Q: The target is a STAS domain-containing protein from Thiomicrospira: MSSQVTLPENLTIHHINDHFAELKQSILSENENLVFDAGQIDSIDTSGLQMLLALVENLKSREVSFNWQNVNSTLKDNALNIGLVSQLQLQ

The starting nanobody, numbered sequentially rather than by an antibody scheme, is: QVQLQESGGGLVQAGGSLRLSCAASGSLSNVFFTGWYRQAPGKQREFVAISSSEKTEYAGSVKGRFTISRDNAKNTVYLQMNSLEPEDTAVYYCNVFDEERLYWGQGTQVTVSA

Predicted starting complex, target first:
Amino acid sequence: MSSQVTLPENLTIHHINDHFAELKQSILSENENLVFDAGQIDSIDTSGLQMLLALVENLKSREVSFNWQNVNSTLKDNALNIGLVSQLQLQ
Amino acid sequence: QVQLQESGGGLVQAGGSLRLSCAASGSLSNVFFTGWYRQAPGKQREFVAISSSEKTEYAGSVKGRFTISRDNAKNTVYLQMNSLEPEDTAVYYCNVFDEERLYWGQGTQVTVSA
Repeated sequence: MSSQVTLPENLTIHHINDHFAELKQSILSENENLVFDAGQIDSIDTSGLQMLLALVENLKSREVSFNWQNVNSTLKDNALNIGLVSQLQLQ
Repeated sequence: QVQLQESGGGLVQAGGSLRLSCAASGSLSNVFFTGWYRQAPGKQREFVAISSSEKTEYAGSVKGRFTISRDNAKNTVYLQMNSLEPEDTAVYYCNVFDEERLYWGQGTQVTVSA
């Protein structure tokens, strides 16, 4: 059974710590395949990208597989601008 | 309980150099990233540099002039700023993203005069 984690619309500096706490709690309860749904992301800054990588590194350290769903240009272009596309497994 | 404190800012003439420091007080839990941002008067805060164990990236406007580094023995992050221009005038903030949260420093003013 895979679980889906829906990423919030605004992954920006002002609320990133609240987002991280909530999302970290969601992924810590999962030991199987996980799907990040990026379809709602409307804005993301460097702190948001850092948060996503922290979540991915947690999954990698526990050998939990994951993949992405509904990746949009907002996420991919911002990840490309700071060189995190491959680390986030965004292609 | 972690606090970040920047230092090393000040007034410098164009073409000059400054080295900013960011020291953490307290214990950090498994640091994922460190970074530097800046905010000029009347502008939004902008990305300057980010560093992890695997990769370092810079904003295009500072690439080749600024270098982020870390001294693990002192638990301190640095930003070496060379060839400074008046457009680099801003309050500079460091941040640290550990496994629990994102921490921000209080900021240090850098002023570059023509």

A: Every structure and every effect on binding described here comes from computation, not experiment.

Q: In round one, do the CDR3 swaps F97L and R101G bring stronger binding than the starting design?

A: No, predicted binding weakens. They shrink an aromatic side chain and remove a positive charge, but neither design docks reliably, so contacts cannot explain the drop. The start remains the running best.

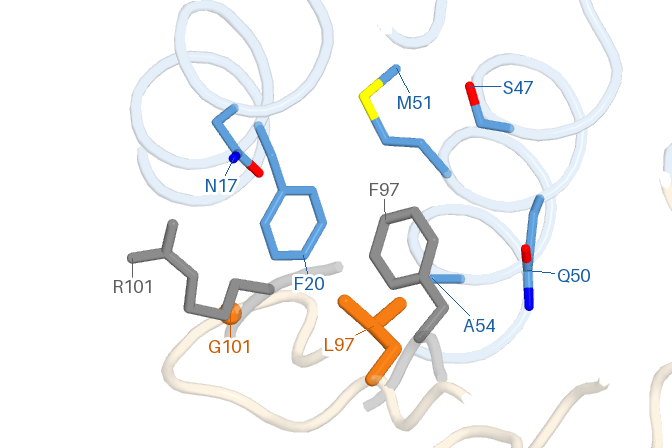
F97L and R101G with target Phe20, Gln50 and Met51; old side chains are gray, new ones orange and target residues blue. Throughout, dashed lines are the polar contacts of just the one model drawn; the discussion ignores those that don't recur across predictions.

Q: How do F32L in CDR1 and R101G change affinity for the target?

A: They probably leave it about unchanged. The variant does settle into a position, but Leu32 only grazes target Phe20 and Ala54, and Gly101 only brushes target Asn17 and Phe20. Such light contact may add little. Neither swap is kept.

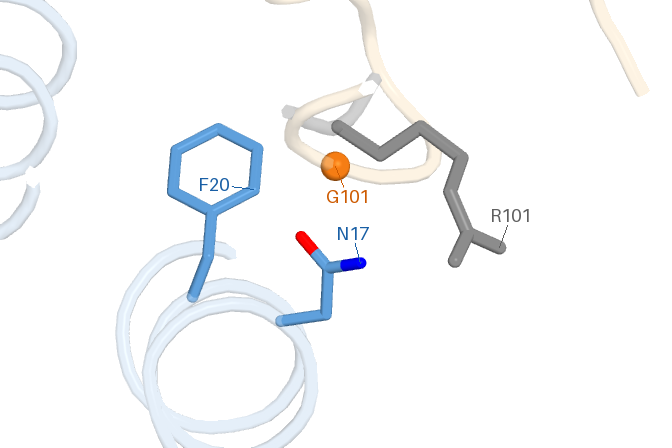
R101G with target Asn17 and Phe20.

Q: Claim: a variant with F33N in CDR1, E54R in CDR2 and E99L in CDR3 binds about as well as the running best. True or false?

A: False; it is predicted to bind better, and becomes the running best. Where the start had no dependable placement, Asn33 now hydrogen-bonds to the side chain and backbone of target Gln50 and lies against target Leu53. Its amide can make bonds that phenylalanine's ring cannot. Leu99 meets target Phe20, a natural hydrophobic pairing, while Arg54 finds no steady partner. The swaps arrive together, so none gets sole credit.

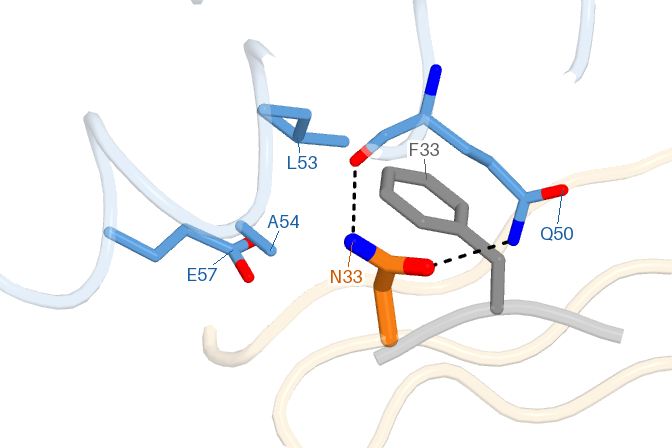
F33N with target Gln50, Leu53, Ala54 and Glu57.

Q: Tell me if S52K in CDR2, together with F97L, compromises binding.

A: Yes, severely in the prediction, so both are dropped. Ser52 touches target Leu53 and hydrogen-bonds to target Glu57 and Gln87, while Phe97 covers target Phe20, Gln50, Met51 and Ala54. The variant has no reliable placement. Lysine may be too long for the serine's space, or leucine too small to replace the ring.

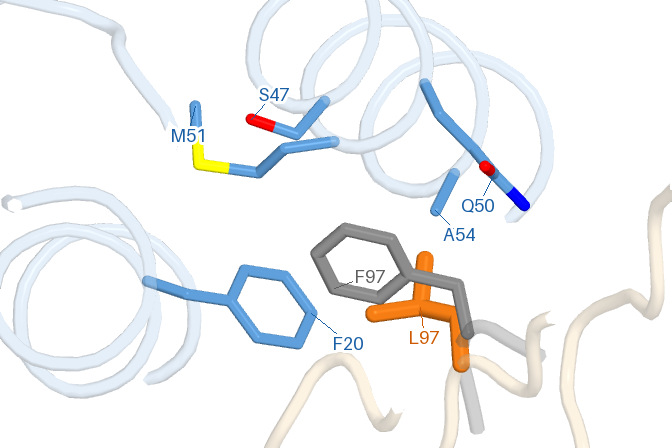
F97L with target Phe20, Gln50, Met51 and Ala54.

Q: Does S52L, with N95S and F97I in CDR3, give stronger binding than the running best?

A: No, modelled binding weakens, and the swaps are discarded. Leu52 touches target Leu53, Leu84 and Gln87 but gives up the serine's hydrogen bonds. Ser95 bonds to target Gln50 as Asn95 does, and Ile97 reaches the same target residues as Phe97. The lost bonds or the smaller side chain at binder position 97 could be responsible.

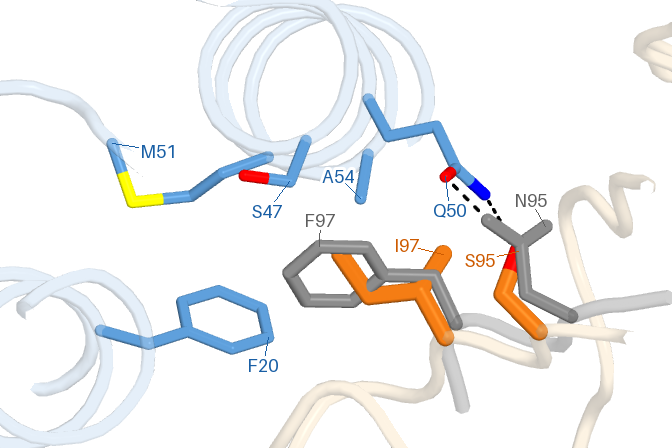
F97I and N95S with target Phe20, Gln50 and Met51.

Q: How do K55R in CDR2 and L102M in CDR3 change affinity?

A: They probably leave it about the same. Arg55 leans on target Gln87 just as lysine does. Met102 keeps the leucine's contact with target Ile16 and its backbone bond to target Asn17, though it leaves target Ser47. Both swaps preserve the side chain's character, which may explain the tie. The running best stands.

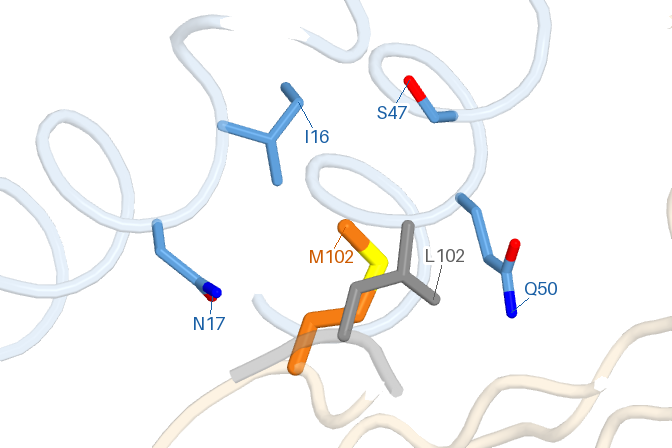
L102M with target Ile16, Asn17 and Ser47.

Q: Claim: the variant with F32L and N33K, both in CDR1, and the running best bind about equally. True or false?

A: False; the variant is predicted to bind far worse and is set aside. Phe32 rests against target Ala54, Glu57 and Asn58, and Asn33 holds target Gln50. After the swaps, no convincing complex forms. Lysine is longer, charged and unable to accept a hydrogen bond, so it may fit the asparagine's place poorly, though this pair cannot isolate it.

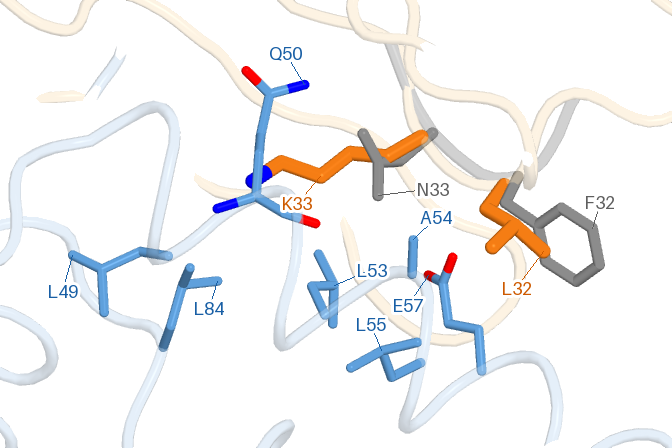
N33K and F32L, with the variant laid onto the earlier design's pose, beside target Gln50, Leu53, Ala54 and Glu57.

Q: Tell me if N95Q in CDR3 compromises binding.

A: Yes, predicted binding falls sharply, so Asn95 stays. It hydrogen-bonds to target Gln50, whereas the glutamine variant cannot be placed with confidence. The amide is the same but sits one carbon farther out. Since the shorter serine also makes the bond, length seems to be the problem.

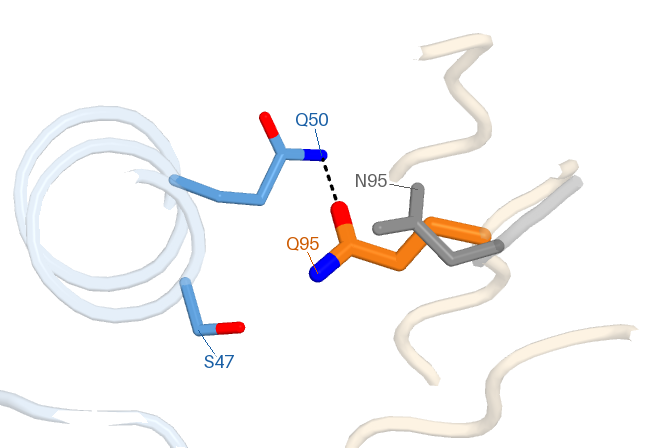
N95Q with target Ser47 and Gln50.

Q: Do K55I in CDR2 and L102I in CDR3 bring stronger binding?

A: Yes, much stronger binding is predicted, and this becomes the running best. Lys55 touched only target Gln87; Ile55 also reaches target Leu53 and Leu84, a hydrophobic patch that plausibly prefers an uncharged partner. Ile102 keeps target Ile16 and gains Phe20, giving up the contact with Ser47 and the backbone bond to Asn17. Elsewhere, binder Phe32 reaches target Phe20 and binder Glu100 gains a backbone bond with target Lys24, while binder Ser52 loses its bond to target Gln87. Better hydrophobic packing may outweigh the lost bonds.

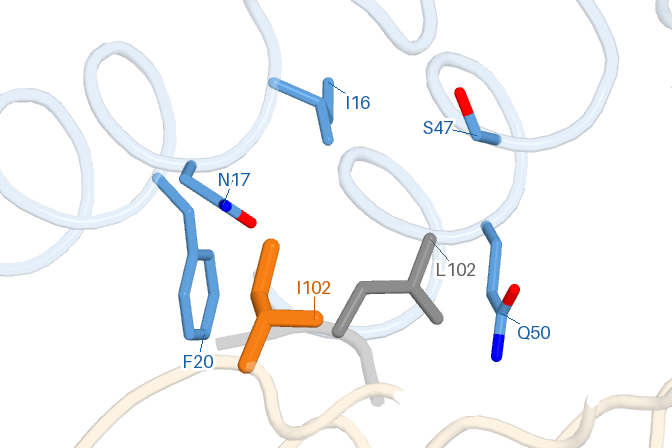
L102I with target Ile16, Asn17, Phe20 and Ser47.

Q: How does F32K in CDR1, with I50Q and S52T in CDR2, change affinity?

A: It probably lowers it greatly, so none is kept. In the running best, Phe32 contacts target Phe20, Ala54 and Asn58, Ile50 lies against target Gln50, and Ser52 bonds to target Glu57. The variant has no dependable placement. Two hydrophobic side chains turn polar and the serine gains a methyl branch; any of these could upset the fit.

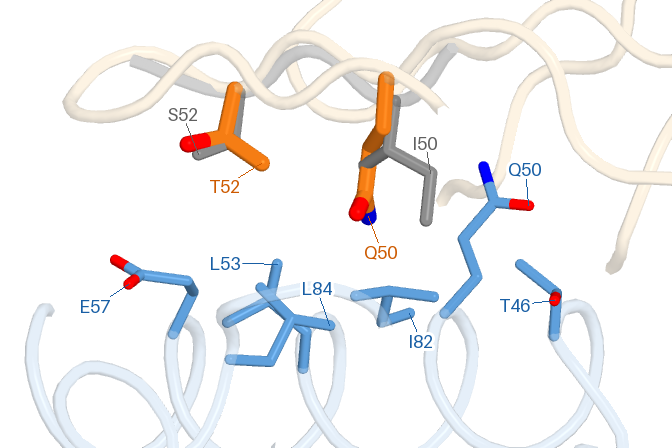
I50Q and S52T with target Gln50, Leu53 and Glu57.

Q: Claim: the variant with F32L and G35N, both in CDR1, binds about as well as the running best. True or false?

A: False; it is expected to bind better, and takes over as the running best. Leu32 keeps target Ala54 and Asn58 but leaves Phe20. Gly35 hardly reached target Gln50, whereas Asn35 sits against it and hydrogen-bonds to it, as binder Tyr37 loses its contacts with target Gln50 and Thr46. Binder Asn33 and Ile50 also gain target Leu53, and binder Glu57 meets target Gly83. Filling the space beside Gln50 may help, but neither swap is tested alone.

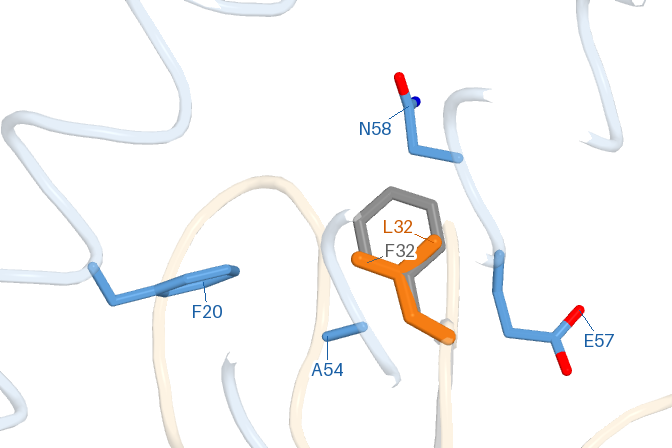
F32L with target Phe20, Ala54 and Asn58.

Q: Tell me if I50L and S52K, both in CDR2, compromise binding.

A: Yes, heavily in the model, and both are dropped. Ile50 contacts target Gln50 and Leu53, and Ser52 nestles against target Glu57 with a hydrogen bond. The variant no longer docks reliably. Lysine could in principle pair with that glutamate, yet every variant enlarging Ser52 has fared worse. That suggests limited room, although other swaps always accompany the change.

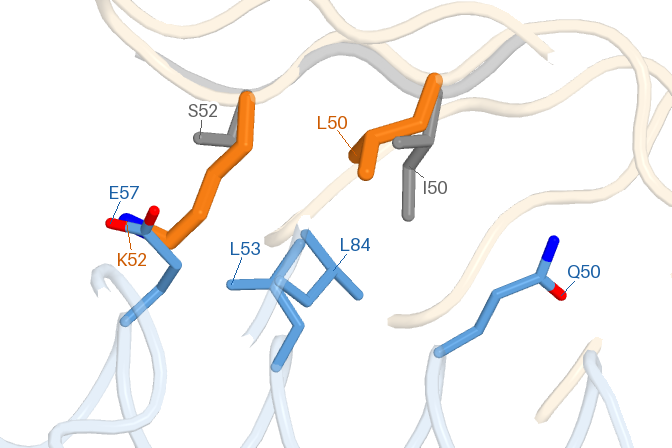
S52K and I50L, with the variant laid onto the earlier design's pose, beside target Gln50, Leu53 and Glu57.

Q: Do the CDR3 swaps N95V, F97Y and R101E bring stronger binding?

A: No, predicted binding weakens greatly, and the running best stands. Valine cannot make Asn95's hydrogen bond to target Gln50 and finds no steady contact. Tyr97 keeps the phenylalanine's contacts and adds a bond to the backbone of target Ser47. Glu101, like the arginine, only skims target Phe20 and Lys24. Binder Asn33 also loses target Leu53, and binder Glu57 loses target Gly83. The missing Gln50 bond is a plausible cause, though not an isolated one.

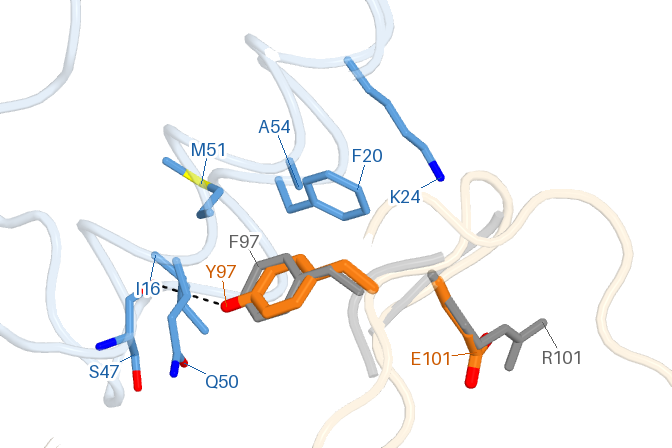
F97Y and R101E with target Phe20, Lys24, Ser47 and Gln50.

Q: How do S53D and I55G in CDR2, with I102F in CDR3, change affinity?

A: They probably lower it sharply, so none is carried forward. Ser53 is just within reach of target Glu57, Ile55 touches target Gln87, and Ile102 sits against target Ile16 and Phe20. The variant has no trustworthy placement. Aspartate may repel the glutamate, glycine removes a packing side chain, and phenylalanine may be too bulky.

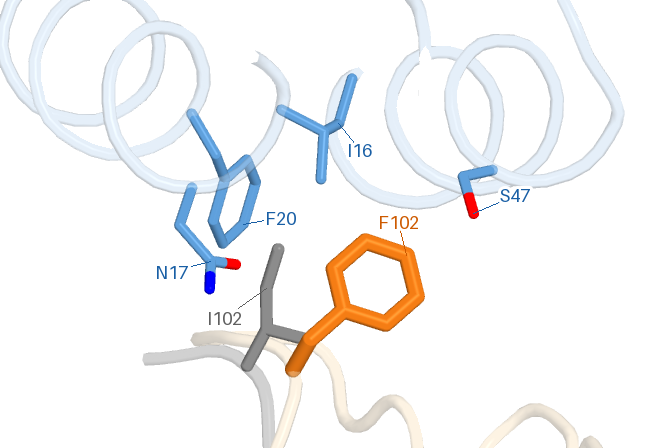
I102F with target Ile16, Asn17 and Phe20.

Q: Claim: the variant with E57V in CDR2 and the running best bind about equally. True or false?

A: False; the variant is predicted to bind better and becomes the running best. Binder Glu57 touched only Gly83, in a target loop. Valine keeps that contact and adds target Leu84, which binder Ile55 now reaches too, although binder Ile50 loses target Leu53. This lone swap suggests that the patch favors a compact hydrophobic side chain over a carboxylate.

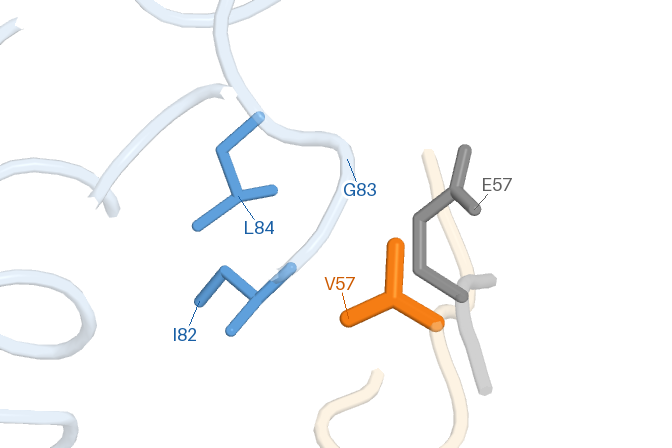
E57V with target Ile82, Gly83 and Leu84.

Q: Tell me if L32R in CDR1 and D98T in CDR3 compromise binding.

A: Yes, the predicted loss is large, and neither is kept. Leu32 contacts target Ala54 and Asn58, but arginine retains only Ala54. Thr98, like the aspartate, scarcely meets target Phe20. Binder Ile50 gains target Thr46, but Ser52 loses its packing against target Glu57, Arg54 its salt bridge to that residue, and Ile55 its contact with target Leu53. The long, charged arginine may be disturbing neighboring CDR2.

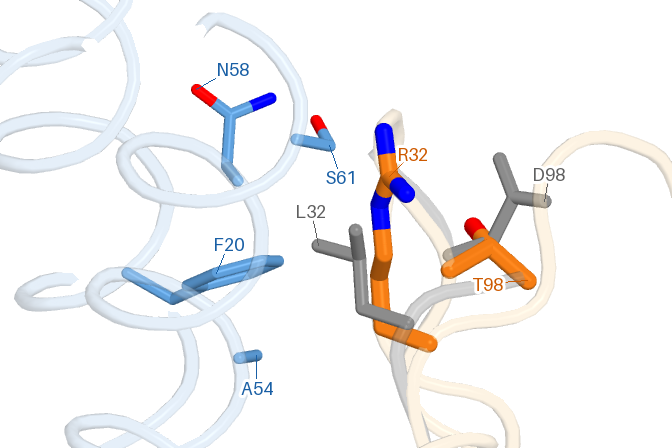
L32R and D98T with target Phe20, Ala54 and Asn58.

Q: Does L99E in CDR3 bring stronger binding than the running best?

A: No, it is predicted to weaken binding greatly, so Leu99 stays. The leucine lies against target Leu28 and makes a backbone bond with target Lys24. Glutamate, the starting residue here, loses both and merely grazes target Lys24 and Asn58, while binder Ile55 loses target Leu53. Hydrophobic contact appears to matter more here than a possible charge pairing with the lysine.

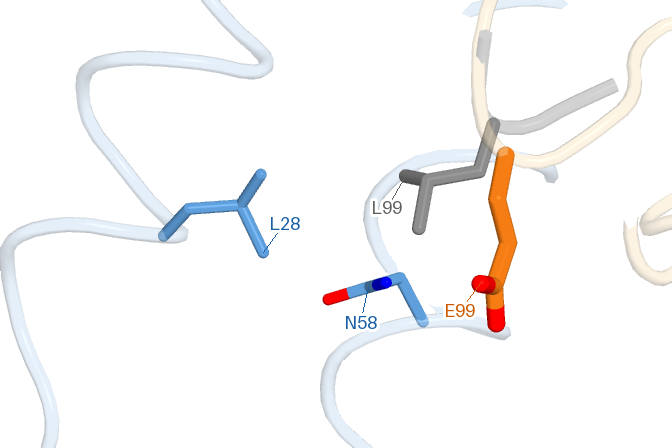
L99E with target Leu28 and Asn58.

Q: Which design is best overall?

A: The one carrying F32L, F33N, G35N, E54R, K55I, E57V, E99L and L102I. It has a confidently modelled interface and is predicted to bind far better than the start: QVQLQESGGGLVQAGGSLRLSCAASGSLSNVLNTNWYRQAPGKQREFVAISSSRITVYAGSVKGRFTISRDNAKNTVYLQMNSLEPEDTAVYYCNVFDLERIYWGQGTQVTVSA

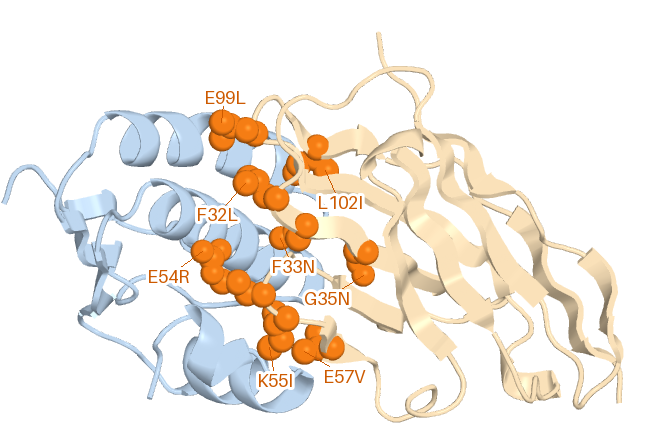
The whole final complex, with the target pale blue, the binder pale orange and side chains that differ from the start as orange spheres.

Q: What does this target want from a binder?

A: The predictions favor short polar side chains around Gln50 on the target's helical face. Binder Asn33 and Asn95 hydrogen-bond to it, while Asn35 and Ile50 press against it. Target Glu57 takes a hydrogen bond from the small Ser52 and a salt bridge from Arg54, although that arginine also lies near the like-charged target Lys60.

Around these, the predictions favor hydrophobic side chains: binder Phe97 over target Phe20, Met51 and Ala54; Leu32 by target Ala54; Leu99 on target Leu28; Ile102 on target Ile16 and Phe20; and Ile55 and Val57 around target Leu84. The framework contributes too, with Phe47 on target Thr46 and Ile82, and Trp104 on target Ile13 and Ile16.

The clearest things to avoid, each seen in a single swap, are lengthening binder Asn95 and placing glutamate at binder position 57 or 99. Combined swaps also argue, less firmly, against positive charges at binder positions 32 and 33, enlarging Ser52 and replacing Phe97.